# Reading a minibinder interface on a TetR-type protein

The binder covers a mostly helical surface of an HTH TetR-type domain-containing protein, where nonpolar side chains lie among aspartates and arginines. Two helices of the 83-residue minibinder rest against this surface.

Target sequence: MAEATRRRRDPEARRREIAAAAAELIVEVGADALTHRLVASRACVPLGSTTQYYDTLDDLRTAAFGVLADEVDARLDGIRRIVAERGASPAVLAGLIADGLDDARTVQADRAVVTAAVHDPRLRELARHLSEQLVAMLEPSYGVDRATAAMIFIDGVMWSAQIRDVTLDRPFIETVLTRILGMPETDTNPGRIVASSAP

Starting binder: PTRAEVLRLIRAYRRNLRRAARFARALHRQGAPEREAARLIAESAAKHLMLLTRAARPVLDGDIDRQLRRERRRLRRLRREVS

Predicted complex (target, then binder):
Amino acid sequence: MAEATRRRRDPEARRREIAAAAAELIVEVGADALTHRLVASRACVPLGSTTQYYDTLDDLRTAAFGVLADEVDARLDGIRRIVAERGASPAVLAGLIADGLDDARTVQADRAVVTAAVHDPRLRELARHLSEQLVAMLEPSYGVDRATAAMIFIDGVMWSAQIRDVTLDRPFIETVLTRILGMPETDTNPGRIVASSAP
Amino acid sequence: PTRAEVLRLIRAYRRNLRRAARFARALHRQGAPEREAARLIAESAAKHLMLLTRAARPVLDGDIDRQLRRERRRLRRLRREVS
Repeated sequence: MAEATRRRRDPEARRREIAAAAAELIVEVGADALTHRLVASRACVPLGSTTQYYDTLDDLRTAAFGVLADEVDARLDGIRRIVAERGASPAVLAGLIADGLDDARTVQADRAVVTAAVHDPRLRELARHLSEQLVAMLEPSYGVDRATAAMIFIDGVMWSAQIRDVTLDRPFIETVLTRILGMPETDTNPGRIVASSAP
Repeated sequence: PTRAEVLRLIRAYRRNLRRAARFARALHRQGAPEREAARLIAESAAKHLMLLTRAARPVLDGDIDRQLRRERRRLRRLRREVS
């Protein structure tokens, strides 16, 4: 009996496969085009399997957005490892951004998330989470003011690729990050004088 | 989202826009290529305000609306300055 209960793993694997197929479809054709039939075809399962595990399209979208959120978290973990090993210099950061821009799957997925975030509060929350984690990653090295400005610039670079089909190159990104991260920082402790470095 | 959470998000946006505007103006004064970066920062700020406005809709009241209008005015000023 306990053994049979643990074998629910196979149904959970099927559930994950269906959610992963739905996430891929959202990236490719958008959340609005999602149907149980389309997902069943992509996952190579009977239509009845998709409705067995996910009653409504909203259930299926929710699961698919969970897959996309997990992918964002995994990407953040990879970035944190690189920054921990190599530091958070403008050159390292520009390389990470340029690598992401060269990955068509990443750009397309990010575009799908941004487009859906207009109407889906779960994806708005995911975008906010990503922004906060990027600032937290840079803040120890640069303080919150410079880290926030760099994050906003990086977001604009990604937006240009996602929506305007303009991919900014690595030297440009590195030059701008060098300027932003070298500017004087505003101290959160008002009574203290902050020494600034000249570029 | 709760009203309290939306108010927190508006305060964070205000802080972030103030920070971004300072850097965007500094980049704009440096000329090309940094002037393009100033425009990108303003475009990102506009995207975030659109998303915040959508998040605020379920709990919108006179106070939240007034705060969002103030941020829209600040953003329009920045966009003109770095255009």

Every structure and binding outcome here comes from computation rather than experiment. Each swap is made in the binder, on the best design so far, and judged against that design.

## 1. Position 44

Q: What does p.Ser44Gly do in the second helix?

A: It is expected to enhance affinity and is carried forward. Serine hydrogen-bonds to target Asp155 and the backbone of target Ile152, whereas glycine only grazes this patch. Binder His48 gains contact with target Met151, while binder Ala37 loses target Phe153. Removing the side chain may let the helix settle more comfortably.

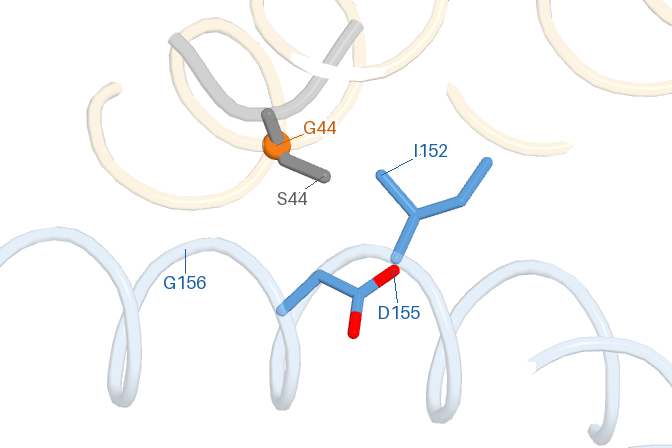
The p.Ser44Gly swap beside target Ile152, Asp155 and Gly156, with the old side chain gray, the new residue orange and target residues blue. Each close-up shows one of several predicted models, with close polar atoms joined by dashes; the text goes by what most predictions agree on, which may be fewer bonds.

## 2. Positions 16 and 48

Q: How does p.Asn16Arg/p.His48Ser fare?

A: It underperforms badly in silico. Beforehand, Asn16 in the first helix meets target Thr148, and His48 in the second touches target Met151 and hydrogen-bonds to target Asp155. The variant cannot be placed reliably, and neither swap can be blamed alone.

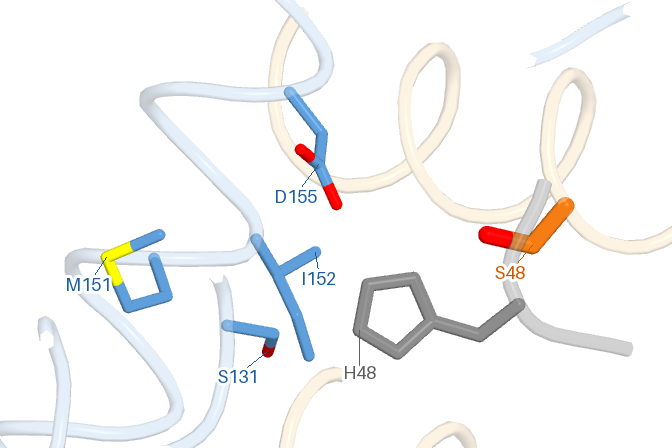
The p.His48Ser swap near target Ser131, Met151, Ile152 and Asp155.

## 3. Positions 19 and 37

Q: What follows from p.Arg19Asp/p.Ala37Val?

A: The calculation strongly disfavors the pair and yields no dependable binding geometry. Arg19 lies along target Val144, Asp145 and Thr148, forming a salt bridge with the aspartate, while Ala37 sits against target Val176. Charge repulsion, crowding or both could be responsible.

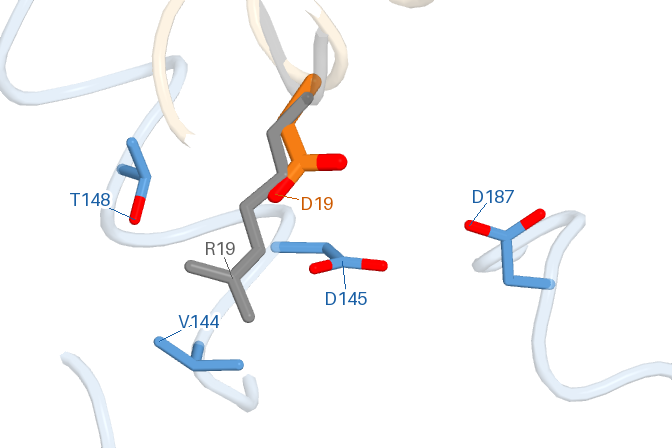
The p.Arg19Asp swap, overlaid on the earlier design's pose, with target Val144, Asp145, Thr148 and Asp187.

## 4. Position 45

Q: Does p.Ala45Glu help or hinder?

A: It is predicted to bind much more weakly. Ala45, in the second helix, just brushes target Ile152, and the glutamate variant has no trustworthy placement. A longer, charged side chain probably fits poorly beside that nonpolar residue.

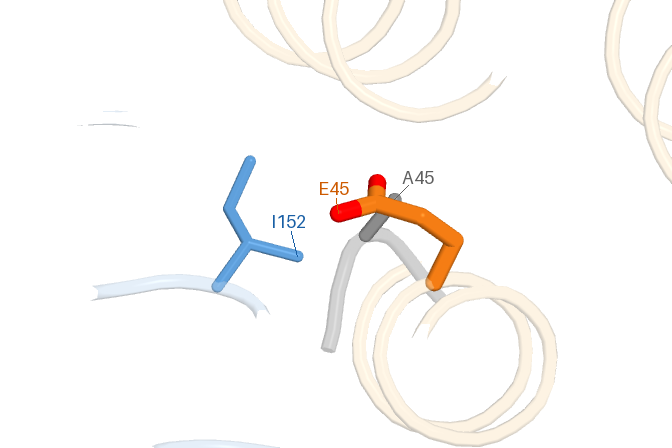
The p.Ala45Glu swap next to target Ile152.

## 5. Position 47

Q: What is the effect of p.Lys47Gly?

A: It is expected to reduce affinity. Lysine rests against target Trp159, which glycine hardly reaches. The cost may come from losing the lysine side chain, or from glycine loosening the second helix here.

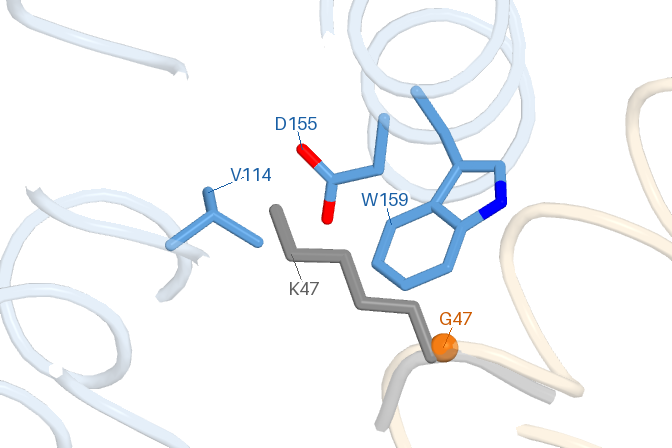
The p.Lys47Gly swap with target Val114, Asp155 and Trp159.

## 6. Position 26

Q: How does p.Ala26Tyr compare?

A: This design is heavily disfavored by the calculation. Alanine, late in the first helix, nestles against target Met183. Tyrosine may be too large for that space, although the modelled complex is too uncertain to show a clash.

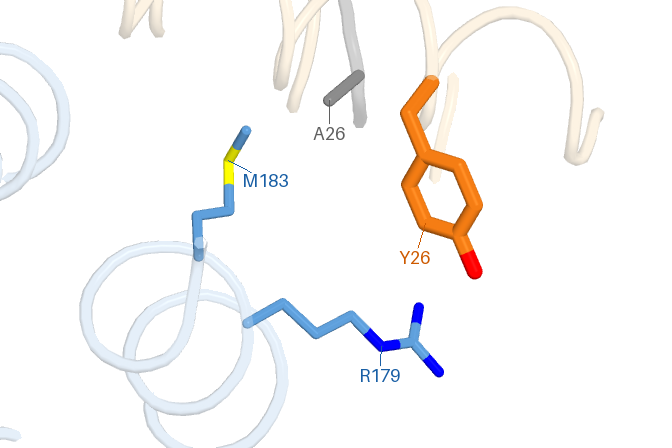
The p.Ala26Tyr swap beside target Arg179 and Met183.

## 7. Position 48

Q: What happens with p.His48Asp?

A: Much weaker binding is predicted. Histidine's packing against target Met151 and hydrogen bond to target Asp155 give way to a negative charge near that same aspartate. Binder Ala37 regains target Phe153, but repulsion and the lost histidine contacts likely outweigh this.

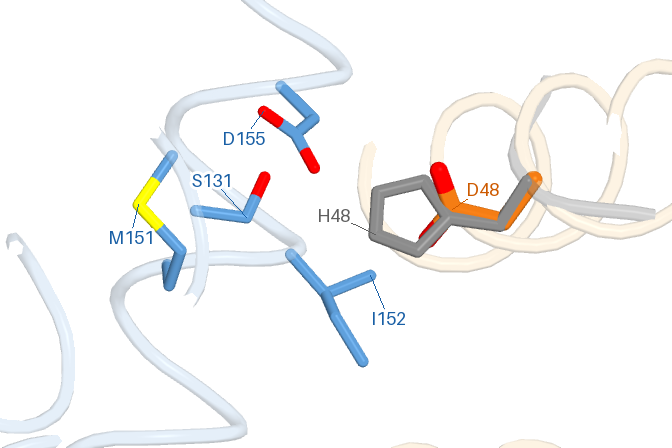
The p.His48Asp swap among target Ser131, Met151, Ile152 and Asp155.

## 8. Position 47

Q: Where does p.Lys47Phe rank?

A: It underperforms in silico by a wide margin. Phenylalanine keeps the contact with target Trp159 and adds target Val114, so packing does not explain the result. Both glycine and phenylalanine remove a positive charge near target Asp155, which may matter.

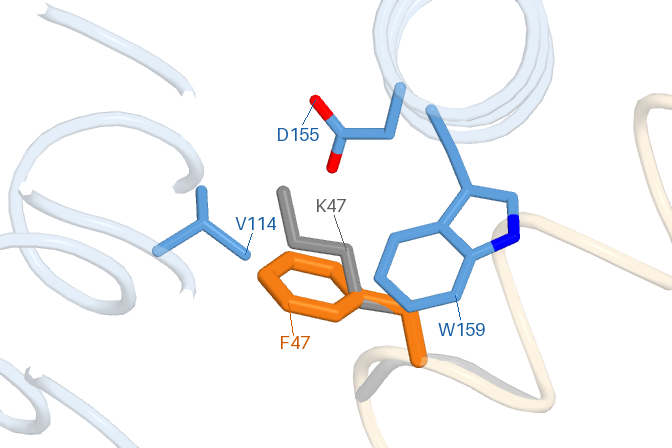
The p.Lys47Phe swap with target Val114, Asp155 and Trp159.

## 9. Position 9

Q: What does p.Leu9Phe do in the first helix?

A: It is expected to reduce affinity sharply. Leucine lies against target Arg128, whereas phenylalanine only skims it. The rigid ring seems a poorer fit, and a hydrogen bond gained between binder Gln30 and target Arg179 does not compensate.

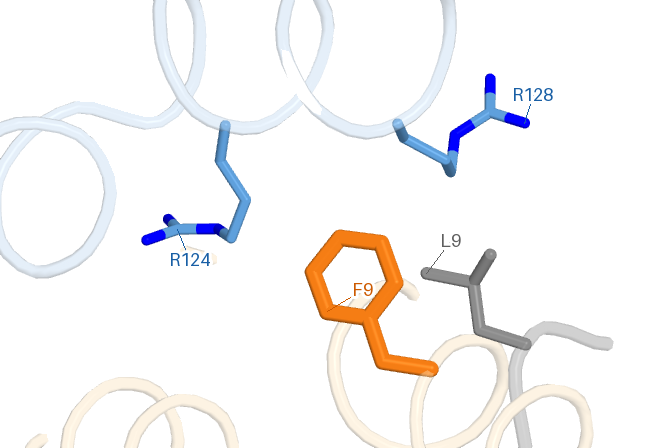
The p.Leu9Phe swap near target Arg124 and Arg128.

## 10. Position 23

Q: How does p.Phe23Leu turn out?

A: The design is predicted to bind far more weakly, with no reliable docked arrangement. Phe23 reaches from the first helix into a pocket of target Asp145, Arg146, Ala149, Ile180 and Met183. Leucine is also nonpolar but presumably cannot fill the space as the ring does.

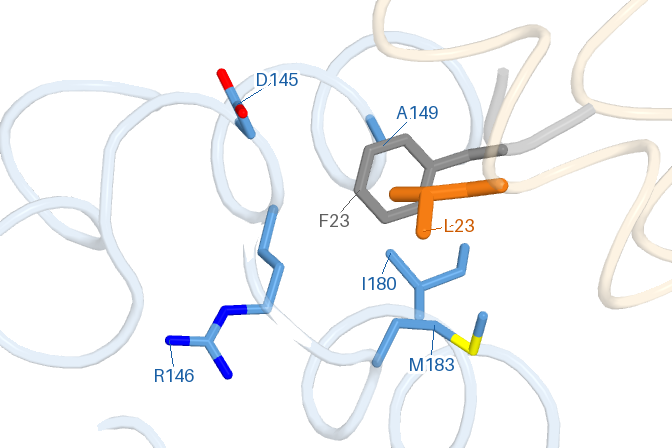
The p.Phe23Leu swap amid target Asp145, Arg146, Ala149, Ile180 and Met183.

## 11. Positions 36 and 37

Q: What comes of p.Glu36Ile/p.Ala37Ile?

A: The pair is strongly disfavored by the calculation, and the binder's placement becomes uncertain. Glu36 originally leans on target Phe172, and Ala37 on target Val176. As in design 3, a branched residue at position 37 may crowd the interface, but neither design isolates that swap.

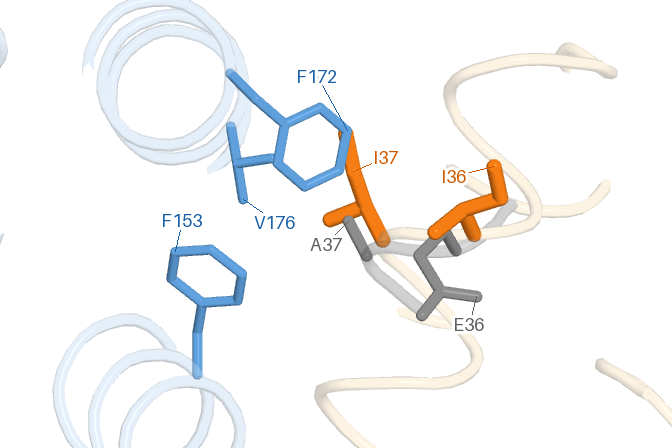
The p.Glu36Ile/p.Ala37Ile swaps with target Phe153, Phe172 and Val176.

## 12. Positions 22 and 30

Q: How does p.Arg22Lys/p.Gln30Gly fare?

A: It outperforms the best design so far in silico, and both swaps are kept. Position 22, in the first helix, trades faint contacts with target Asp145 and Thr186 for one with target Asn189. In the loop, glutamine brushes target Arg179 and Met183, while glycine has no lasting partner. Binder Ala37 regains target Phe153. A more flexible turn might help seat the helices, but the two swaps cannot be separated.

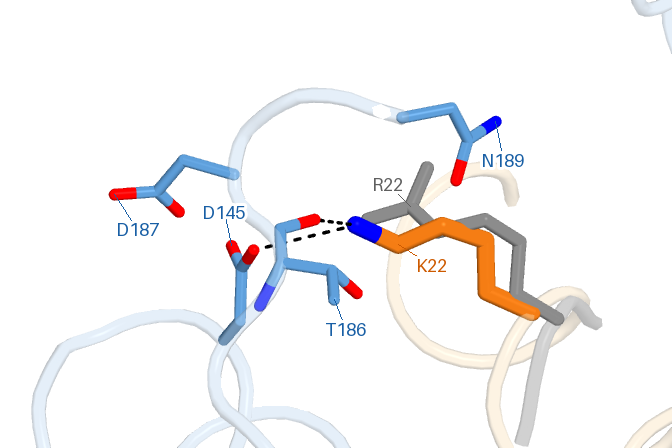
The p.Arg22Lys swap near target Asp145, Thr186, Asp187 and Asn189.

## 13. Position 55

Q: Does p.Ala55Trp help or hinder?

A: A large drop in affinity is expected. Alanine, in the second helix, scarcely meets target Arg124, while tryptophan presses on both that residue and target Ala117. The added contacts do not explain the loss, though accommodating the bulky ring may strain the fit.

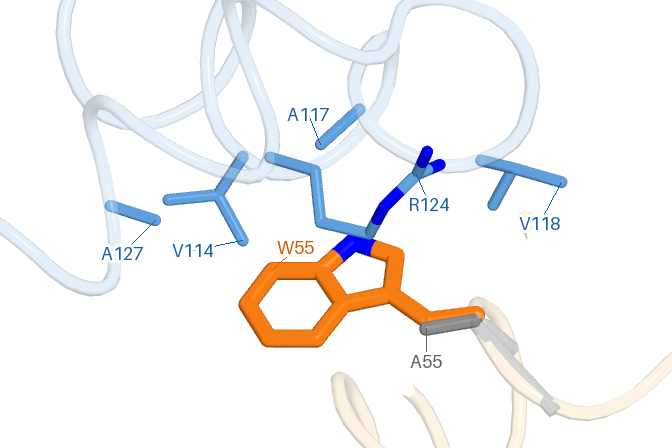
The p.Ala55Trp swap, with the old binder overlaid on the new pose, beside target Val114, Ala117, Val118, Arg124 and Ala127.

## 14. Position 21

Q: What is the effect of p.Ala21Val?

A: It is predicted to bind more weakly. Neither residue makes a persistent contact with the target, so the interface offers no explanation. Valine's lower helix propensity could unsettle the first helix.

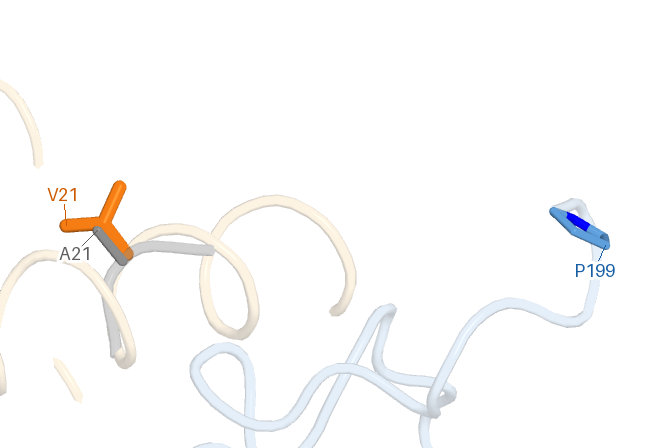
The p.Ala21Val swap shown with target Pro199.

## 15. Position 27

Q: What happens with p.Leu27Ala?

A: The design greatly underperforms in silico. Leucine, near the end of the first helix, contacts target Ile180 and Met183, and alanine holds neither. Binder Phe23 also loses target Ile180, while binder Met50 and Leu51 lose target Val118 and Ala117, respectively. This suggests that Leu27 helps position both helices.

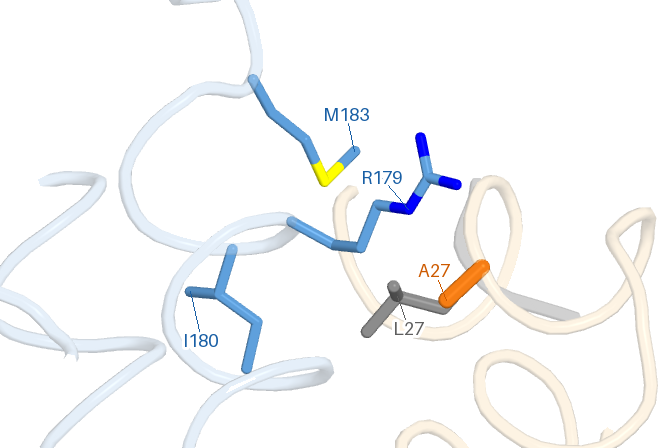
The p.Leu27Ala swap beside target Arg179, Ile180 and Met183.

## 16. Position 54

Q: How does p.Arg54Ala compare?

A: It is predicted to bind more tightly and is retained. Both arginine and alanine touch target Val118 and Arg124 from the second helix. Alanine plausibly preserves the packing while removing a positive charge beside the target's arginine.

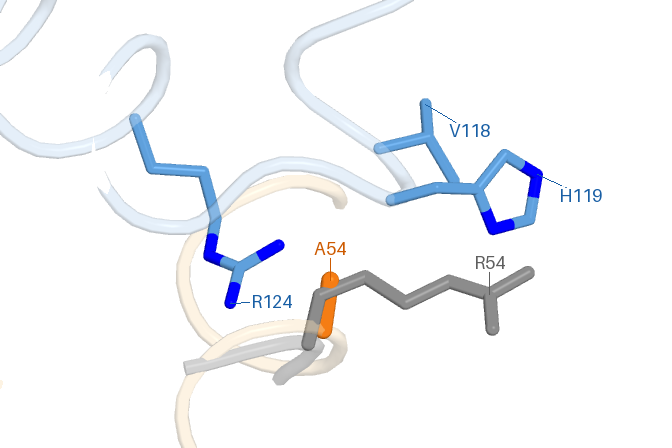
The p.Arg54Ala swap near target Val118, His119 and Arg124.

## What this target wants from a binder

The best design overall is design 16, carrying p.Arg22Lys/p.Gln30Gly/p.Ser44Gly/p.Arg54Ala. It far outperforms the start in silico, and its interface is modelled with confidence.

Final binder: PTRAEVLRLIRAYRRNLRRAAKFARALHRGGAPEREAARLIAEGAAKHLMLLTAAARPVLDGDIDRQLRRERRRLRRLRREVS

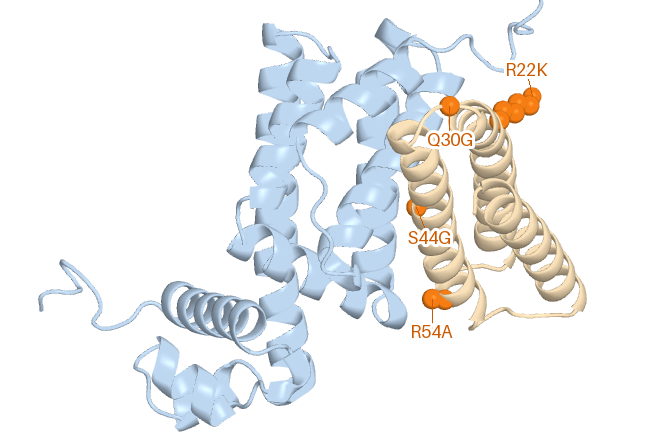
The whole final complex, with the target pale blue, the binder pale orange and side chains that differ from the start as orange spheres.

On the binder's first helix, the predictions favor an aromatic Phe23 and a nonpolar Leu27 against target Ile180 and Met183, with Leu9 against target Arg128. On the second, they favor His48 and Lys47, which pair polar or charged interactions at target Asp155 with packing on target Met151 and Trp159, respectively. The final model also places binder Leu40 among nonpolar target residues and forms salt bridges from binder Arg19, Glu34 and Glu43 to target Asp145, Arg179 and Arg164, though none of these positions is varied alone.

Small residues are favored at binder positions 21, 26, 44, 45, 54 and 55, and possibly 37. The predictions argue against negative charge at binder positions 45 and 48, shrinking the anchors at 23 and 27, and adding aromatic bulk at 9, 26, 47 or 55, even where it creates extra contacts.